Client: The target is the Peptidase A2 domain-containing protein from the Rhizobium/Agrobacterium group.

Target sequence: MTDIVLPIRWIDHARKENADHFWGHPCVKASVGAVGKNPTLDPFSDINALVDSGCQMCMIDPAIPEHLGIKPHRFSVSRGNTGTIEGQRVFDIAIFFSEIGKVFSVEMMETPIHDGDPFSVILGRSFLLSWDIHLLAHPSVSKLVLPQGRAYDSQRNSI

Starting binder: SEARRRAEEVAEEVIREVARAVEVSPRQRRALRAFLLAIILFAQAAAESGDSSGRYRYQLSEDITLDIEVQVDRRGNITVDVTINERN

Co-folded model of the target and the binder:
Amino acid sequence: MTDIVLPIRWIDHARKENADHFWGHPCVKASVGAVGKNPTLDPFSDINALVDSGCQMCMIDPAIPEHLGIKPHRFSVSRGNTGTIEGQRVFDIAIFFSEIGKVFSVEMMETPIHDGDPFSVILGRSFLLSWDIHLLAHPSVSKLVLPQGRAYDSQRNSI
Amino acid sequence: SEARRRAEEVAEEVIREVARAVEVSPRQRRALRAFLLAIILFAQAAAESGDSSGRYRYQLSEDITLDIEVQVDRRGNITVDVTINERN
């Protein structure tokens, strides 16, 4: 059993890999679908997933679960004294990384993502904490590394 | 009353979100609304002496249960978290 290495690509607003990391977003190539479905036989949406250690939770553009018919796993409704009601839906998403042939179940909070952004999913610390994150200067290759023997902790990712 | 009106608004929004995720009959909607109103009003009353929270398991149908957490703080802010559990 060897380390699992997932390449990070720096993708600019034209959805091209960009050697100038200032203009690029550190993304991993993935597809997303309903938990329990087969990513090669069932409908999955190809996306770029942003690697964002500044974000606590993973997030997904709600257009994706809507298109795929994925229903929310849980939600929160809040009302402050000023009368504003806010809702937040959370989906249980299968994310498939074809480059390593692995699928993971990840809770993702809905968040609208700008159409011009080259990503539709944000991977936050709830997913990333199992991985060593290598954001490396050009020409070194940035990557996520799951070291041999480290377990993916799905309980940490369920918030 | 104002507290009741707030509780009714939250209960209705929770029901709308449940109905988006699973099928809810008119009878189930009325029962769930009554349950939600009761637990939110209870939490509001308990919050008069400090922040309040309660956890509940509600059987919506034979195959669907809801895990519901209600929180009301001293200022009267209401949060309801719902997890939908479906049985195959």

Consultant: All structures and binding effects discussed here are computed predictions, not laboratory measurements.

Client: Is this binder improved by G76->T + I78->M?

Consultant: It appears not; predicted binding hardly changes. Both positions lie in the binder's third strand, which pairs with a target strand. T76 only grazes target R79 and N81, where glycine had no steady contact. M78 keeps isoleucine's backbone hydrogen bond to target R79, a bond that needs no particular side chain. The starting design remains the reference.

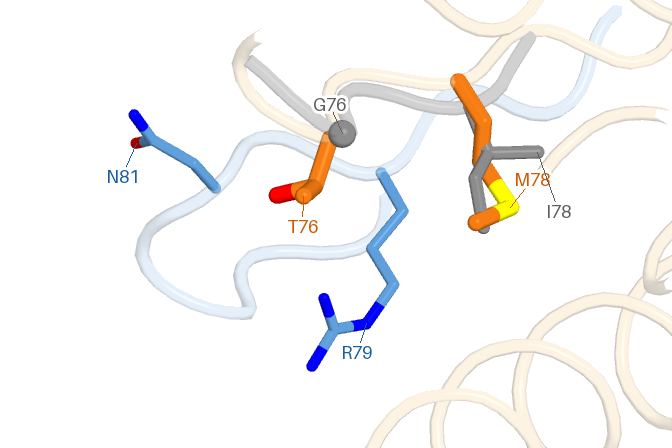
G76->T and I78->M near target R79 and N81, with old side chains gray, new ones orange and target residues blue. Each close-up shows one of several predicted models, with close polar atoms joined by dashes; a bond that most other predictions lack is treated as absent in the text.

Client: If R6->F + E13->D were made, would you call the result a stronger or weaker binder?

Consultant: Weaker, by prediction. In the binder's first helix, F6 still rests against target R79 and removes a clash of positive charges, but loses arginine's hydrogen bond to target N81. D13 forms a salt bridge with R79 while giving up glutamate's packing on target V77 and I85. Either loss could outweigh the gains, and the reference stays.

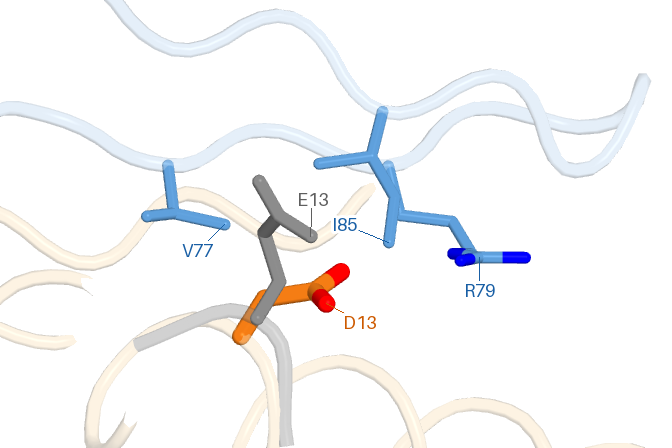
E13->D with target V77, R79 and I85.

Client: If we introduced R6->E + R20->E, should we expect the binder to improve?

Consultant: Yes, improvement is expected. These first-helix arginines sat near positive charges on the target, R6 by R79 and R20 by R89. E6 keeps the packing on R79 and adds a salt bridge, while E20 lies just within reach of target K71 and R89. Relieving repulsion probably outweighs the lost hydrogen bonds to target N81 and S78, though I cannot divide the credit. This variant becomes the reference.

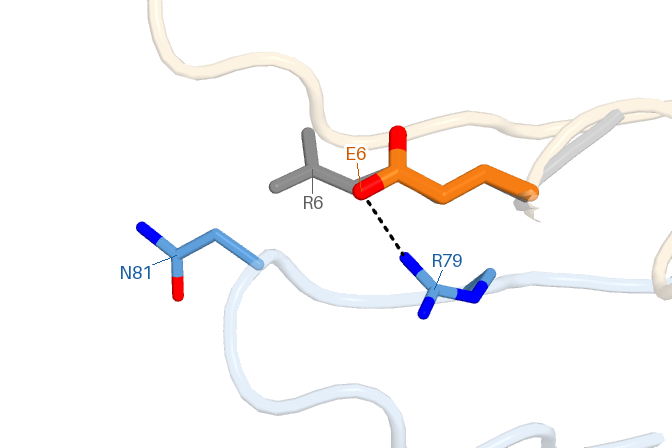
R6->E with target R79 and N81.

Client: Is the binder improved by A21->V + T83->V?

Consultant: Apparently not; it is predicted to bind about as well. On the first helix, V21 keeps alanine's contact with target P72 and adds packing and a backbone hydrogen bond to target K71. In the strand, V83 lies against target R74 just as the similarly shaped threonine did. The added contacts bring no net benefit, so neither substitution is kept.

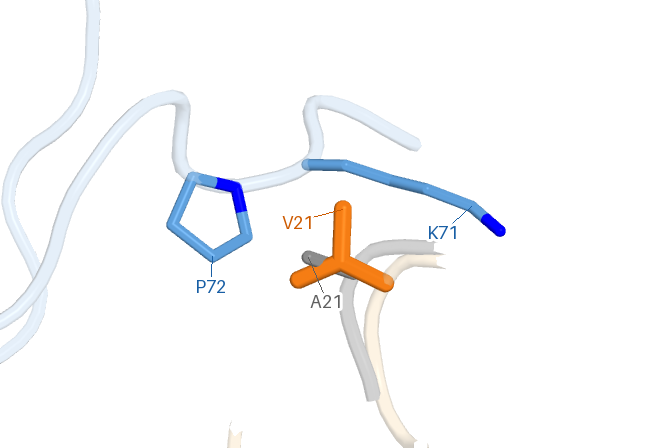
A21->V with target K71 and P72.

Client: Would E17->K + I78->P make it stronger or weaker?

Consultant: Much weaker, the predictions say. Helix residue E17 packed on target F75 and formed a salt bridge with R89. Lysine keeps F75 and reaches target G87, but sets a positive charge beside that arginine. Proline has no amide hydrogen to donate, and binder position 78 loses its backbone bond to target R79. Binder E6 and V10 also stop packing on R79. Repulsion and broken strand pairing may both contribute, and the reference stands.

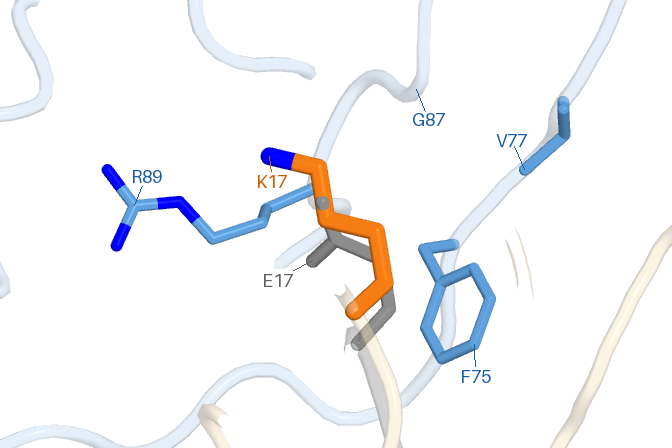
E17->K with target F75, V77, G87 and R89.

Client: Should we expect an improvement from V14->F + I78->E?

Consultant: No, expect a steep decline. Binder V14 nestled against target F75 and V77, and I78 paired with the backbone of target R79. The variant has no reliably predicted bound arrangement, so I cannot describe new contacts. Phenylalanine may crowd the space valine filled, or glutamate may unsettle the strand. Both are dropped.

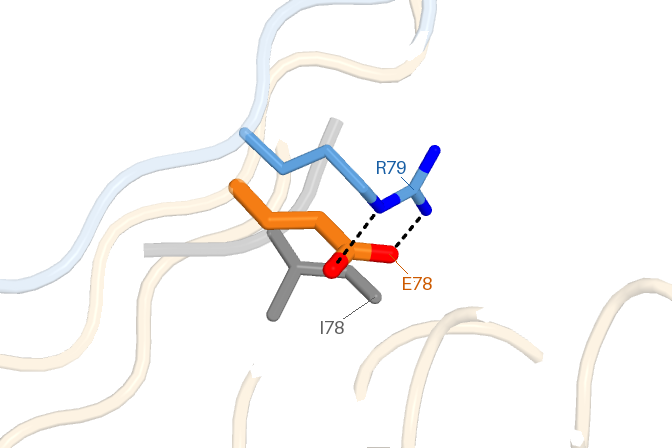
I78->E with target R79.

Client: Is the binder improved by A21->D + V82->I?

Consultant: It appears not; predicted binding worsens sharply. Binder A21 touched target P72, while strand residue V82 both bonded to the backbone of target F75 and packed against it. Again, no trustworthy complex emerges. A charge beside proline or an extra carbon beside F75 could be responsible, but that is conjecture. The reference is unchanged.

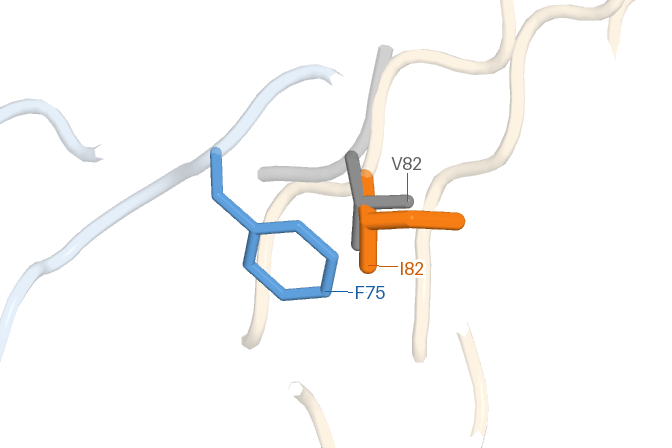
V82->I with target F75.

Client: If R16->S + E17->S were made, would the binder be stronger or weaker?

Consultant: Neither; it is predicted to be comparable. On the helix, S16 withdraws a positive charge from near target R89 and makes no steady contact. S17 still touches target F75 but forfeits the salt bridge to R89. Removing one repulsion and one attraction may cancel out, or neither may matter much. We keep the reference.

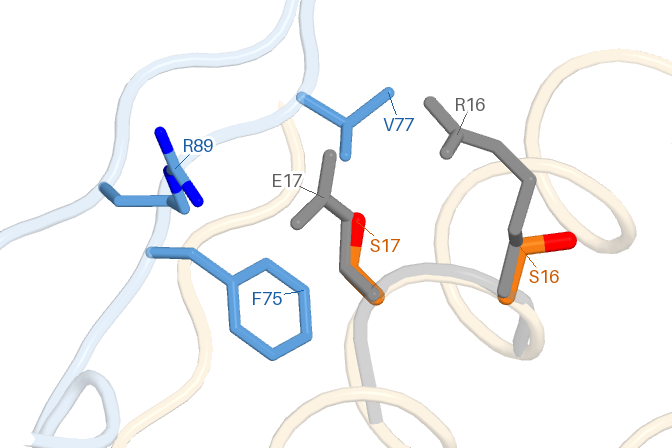
R16->S and E17->S with target F75, V77 and R89.

Client: If we introduced V10->I + E20->R, should we expect improvement?

Consultant: No, expect a decline. Helix residue 10 trades valine's packing on target R79 for isoleucine's on target I85. R20 restores the positive charge near target R89 that the starting design had. Renewed repulsion fits the earlier gain when this arginine was removed, although the shift at position 10 may also hurt. Neither is adopted.

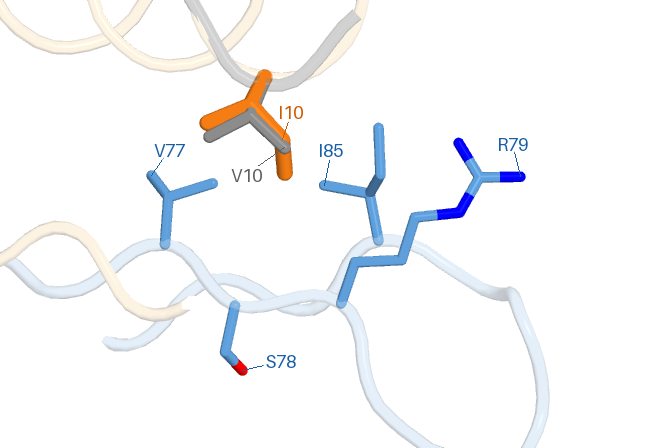
V10->I with target V77, S78, R79 and I85.

Client: Is the binder improved by E17->M + T83->D?

Consultant: It appears so in the predictions. M17 gives up the salt bridge but spreads its long, flexible side chain across target F75, G87 and R89. D83 lies against target R74 as threonine did; its negative charge may suit that neighbor, though no salt bridge appears. Broader packing is a plausible explanation, but neither substitution is isolated. Both enter the reference.

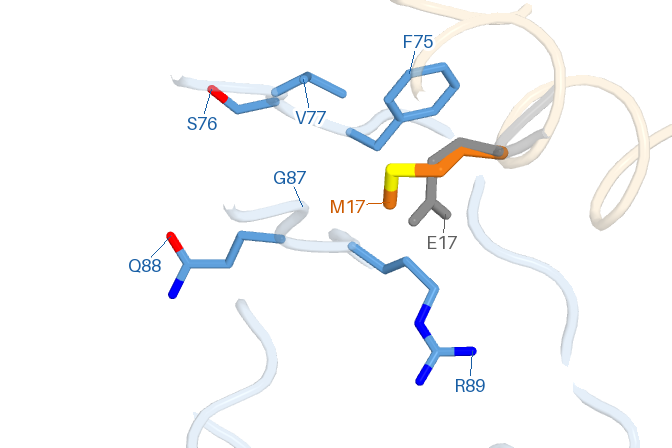
E17->M with target F75, S76, V77, G87, Q88 and R89.

Client: With E13->L + M17->A, would you call it stronger or weaker?

Consultant: Weaker, as modelled. Binder L13 covers target V77 and I85 as glutamate did, whereas A17 retains only target F75, losing G87 and R89. A hydrogen bond from binder T79 to target S78 returns without making up the difference. Methionine's lost reach may explain the decline, though removing the charge at 13 could also count. The reference holds.

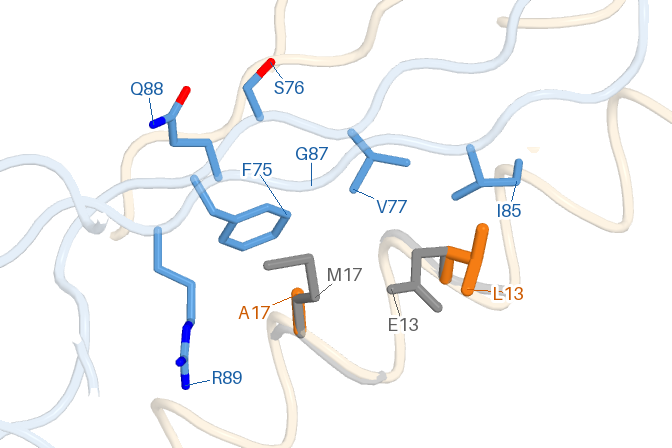
E13->L and M17->A with target F75, S76, V77, I85, G87, Q88 and R89.

Client: Should we expect E13->D alone to improve it?

Consultant: No, a decline is expected. Aspartate keeps the charge but is one carbon shorter, and it touches target I85 without reaching V77. This suggests that binder E13 is useful partly for the length of its hydrocarbon stem, and it may help explain the earlier decline with R6->F + E13->D. Glutamate stays.

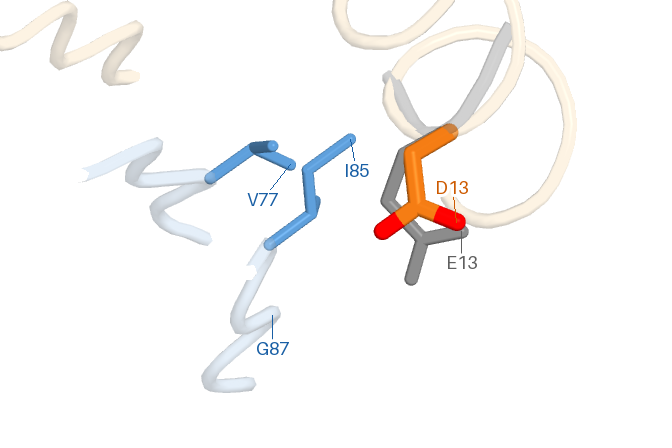
E13->D with target V77, I85 and G87.

Client: Is the binder improved by E20->Q + D81->S?

Consultant: It appears not; predicted binding stays about level. In the current reference, binder E20 forms a salt bridge with target R89, and strand residue D81 hydrogen-bonds to target S76. Both replacements lose those interactions and only skim the target. Neither bond seems essential, so avoiding a positive charge at 20 may matter more than supplying a negative one. The reference is retained.

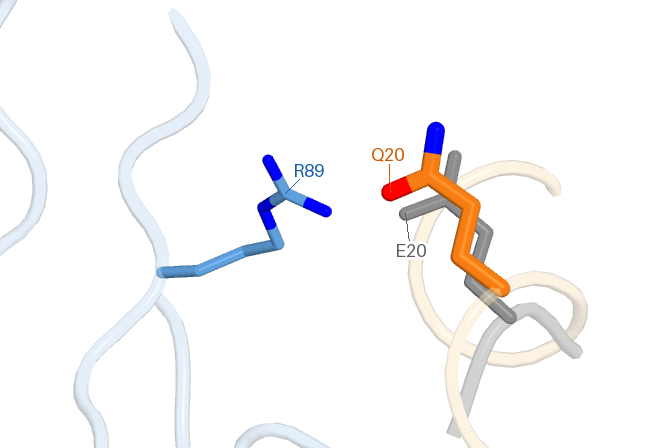
E20->Q with target R89.

Client: If V18->T were made, would the binder be stronger or weaker?

Consultant: Stronger, according to the predictions. This helix valine packed against target F75, whereas threonine, similar in shape but more polar, scarcely meets it. Meanwhile binder M17 gains contact with target Q88. The helix may settle a little differently, but the contacts do not clearly explain the gain. T18 joins the reference.

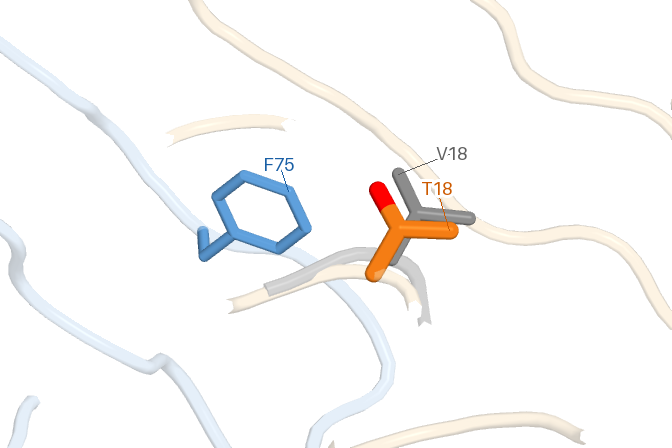
V18->T with target F75.

Client: If we introduced Q28->E + R75->N, should we expect improvement?

Consultant: No, expect no meaningful change. Binder position 28, in the second helix, has no steady target contact as either residue. Binder R75, in a loop, only brushed target N81, and asparagine loses even that. Both seem peripheral to the interface, and neither substitution is carried forward.

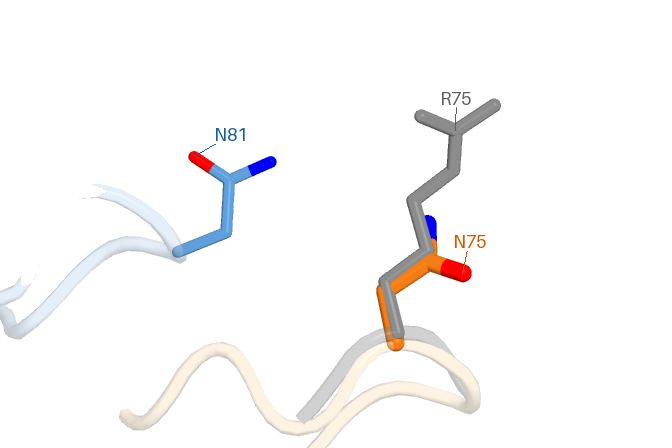
R75->N with target N81.

Client: Is the binder improved by I84->E?

Consultant: It appears not; predicted binding is far worse. Binder I84 held one end of the strand pairing, bonding to the backbone of target H73 and packing on F75. Glutamate still touches F75 but loses the backbone bond. The helix also suffers: M17 and E20 lose target R89, and A21 loses target P72. A charge in this hydrophobic spot probably dislodges strand and helix together. Isoleucine stays.

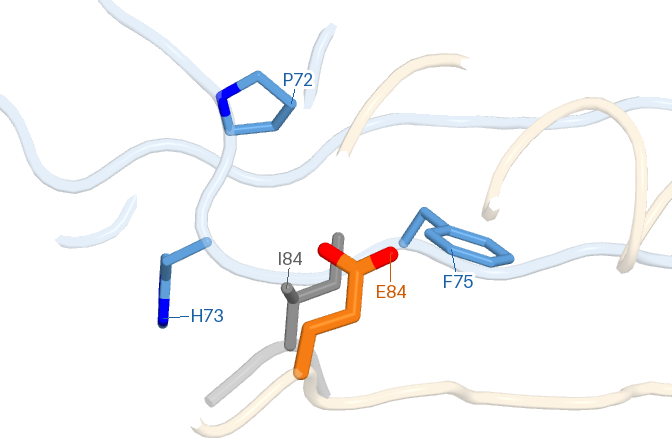
I84->E with target P72, H73 and F75.

Client: Would A21->R + N77->L give a stronger or weaker binder?

Consultant: A much weaker one, by prediction. Binder R21 keeps contact with target P72 and adds a hydrogen bond to its backbone, but brings bulk and positive charge toward an already positive region. In the strand, leucine cannot replace N77's hydrogen bond to the backbone of target N81, and only grazes R79 and G80. Either substitution could drive the loss, and both are discarded.

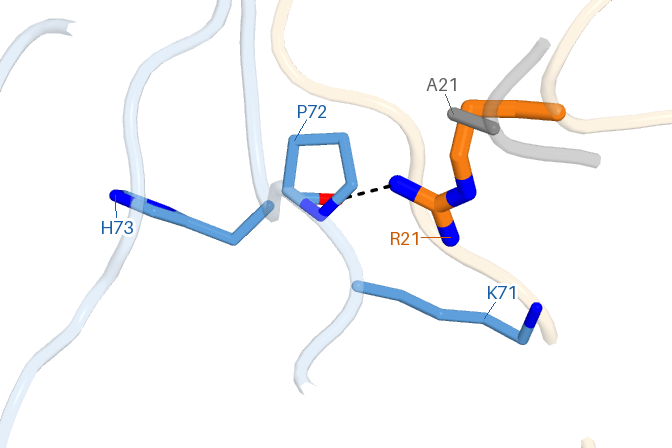
A21->R with target K71, P72 and H73.

Client: Should we expect the binder to improve with A21->L + V82->E?

Consultant: No, expect a decline. Binder L21 touches target F75 as well as P72, and E82 preserves valine's backbone bond and packing with F75. Yet binder I84 loses F75, while M17 and E20 lose target R89. Added bulk or a charge beside the aromatic ring may displace these neighbors. The reference remains.

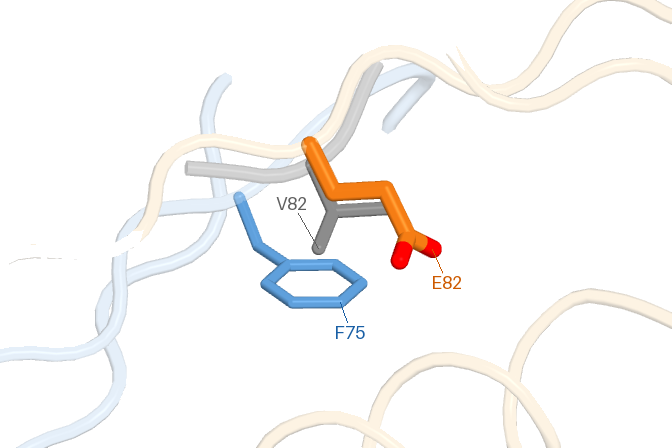
V82->E with target F75.

Client: Which design is best overall?

Consultant: The one carrying R6->E + E17->M + V18->T + R20->E + T83->D. It is predicted to bind far better than the starting design, with a confidently modelled interface.

Final sequence: SEARREAEEVAEEVIRMTAEAVEVSPRQRRALRAFLLAIILFAQAAAESGDSSGRYRYQLSEDITLDIEVQVDRRGNITVDVDINERN

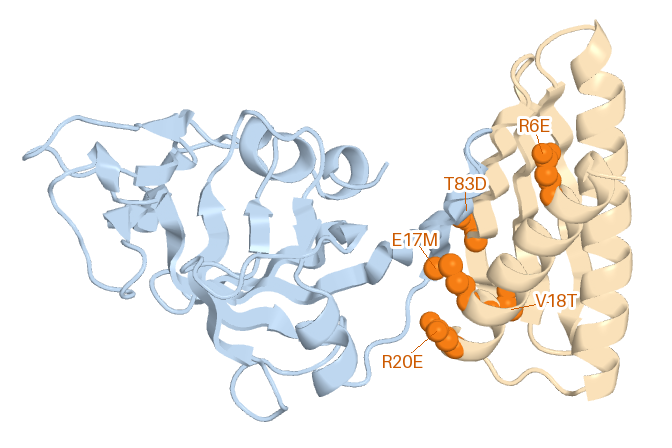
The whole final complex, with the target pale blue, the binder pale orange and side chains that differ from the start as orange spheres.

Client: What does this target want from a binder?

Consultant: The predictions favor a paired strand with a helix packed alongside. Binder I78, V80, V82 and I84 bond to the backbone of target R79, V77, F75 and H73, while binder N77 bonds to target N81. Around target F75 and V77, they favor modest hydrophobic side chains at binder 14, 82 and 84, a full-length glutamate at 13, methionine at 17 and threonine at 18.

Near the target's arginines, the favored designs carry acidic residues: binder E6 and E9 by R79, E20 by R89 and D83 by R74, although a neutral residue at 20 also seems acceptable. The clearest things to avoid are a charge at binder 84 and shortening 13 to aspartate. Paired substitutions also argue, less directly, against positive charge facing those arginines, proline in the pairing strand, bulk at 14, charge at 78 or 82, and large or charged residues at 21.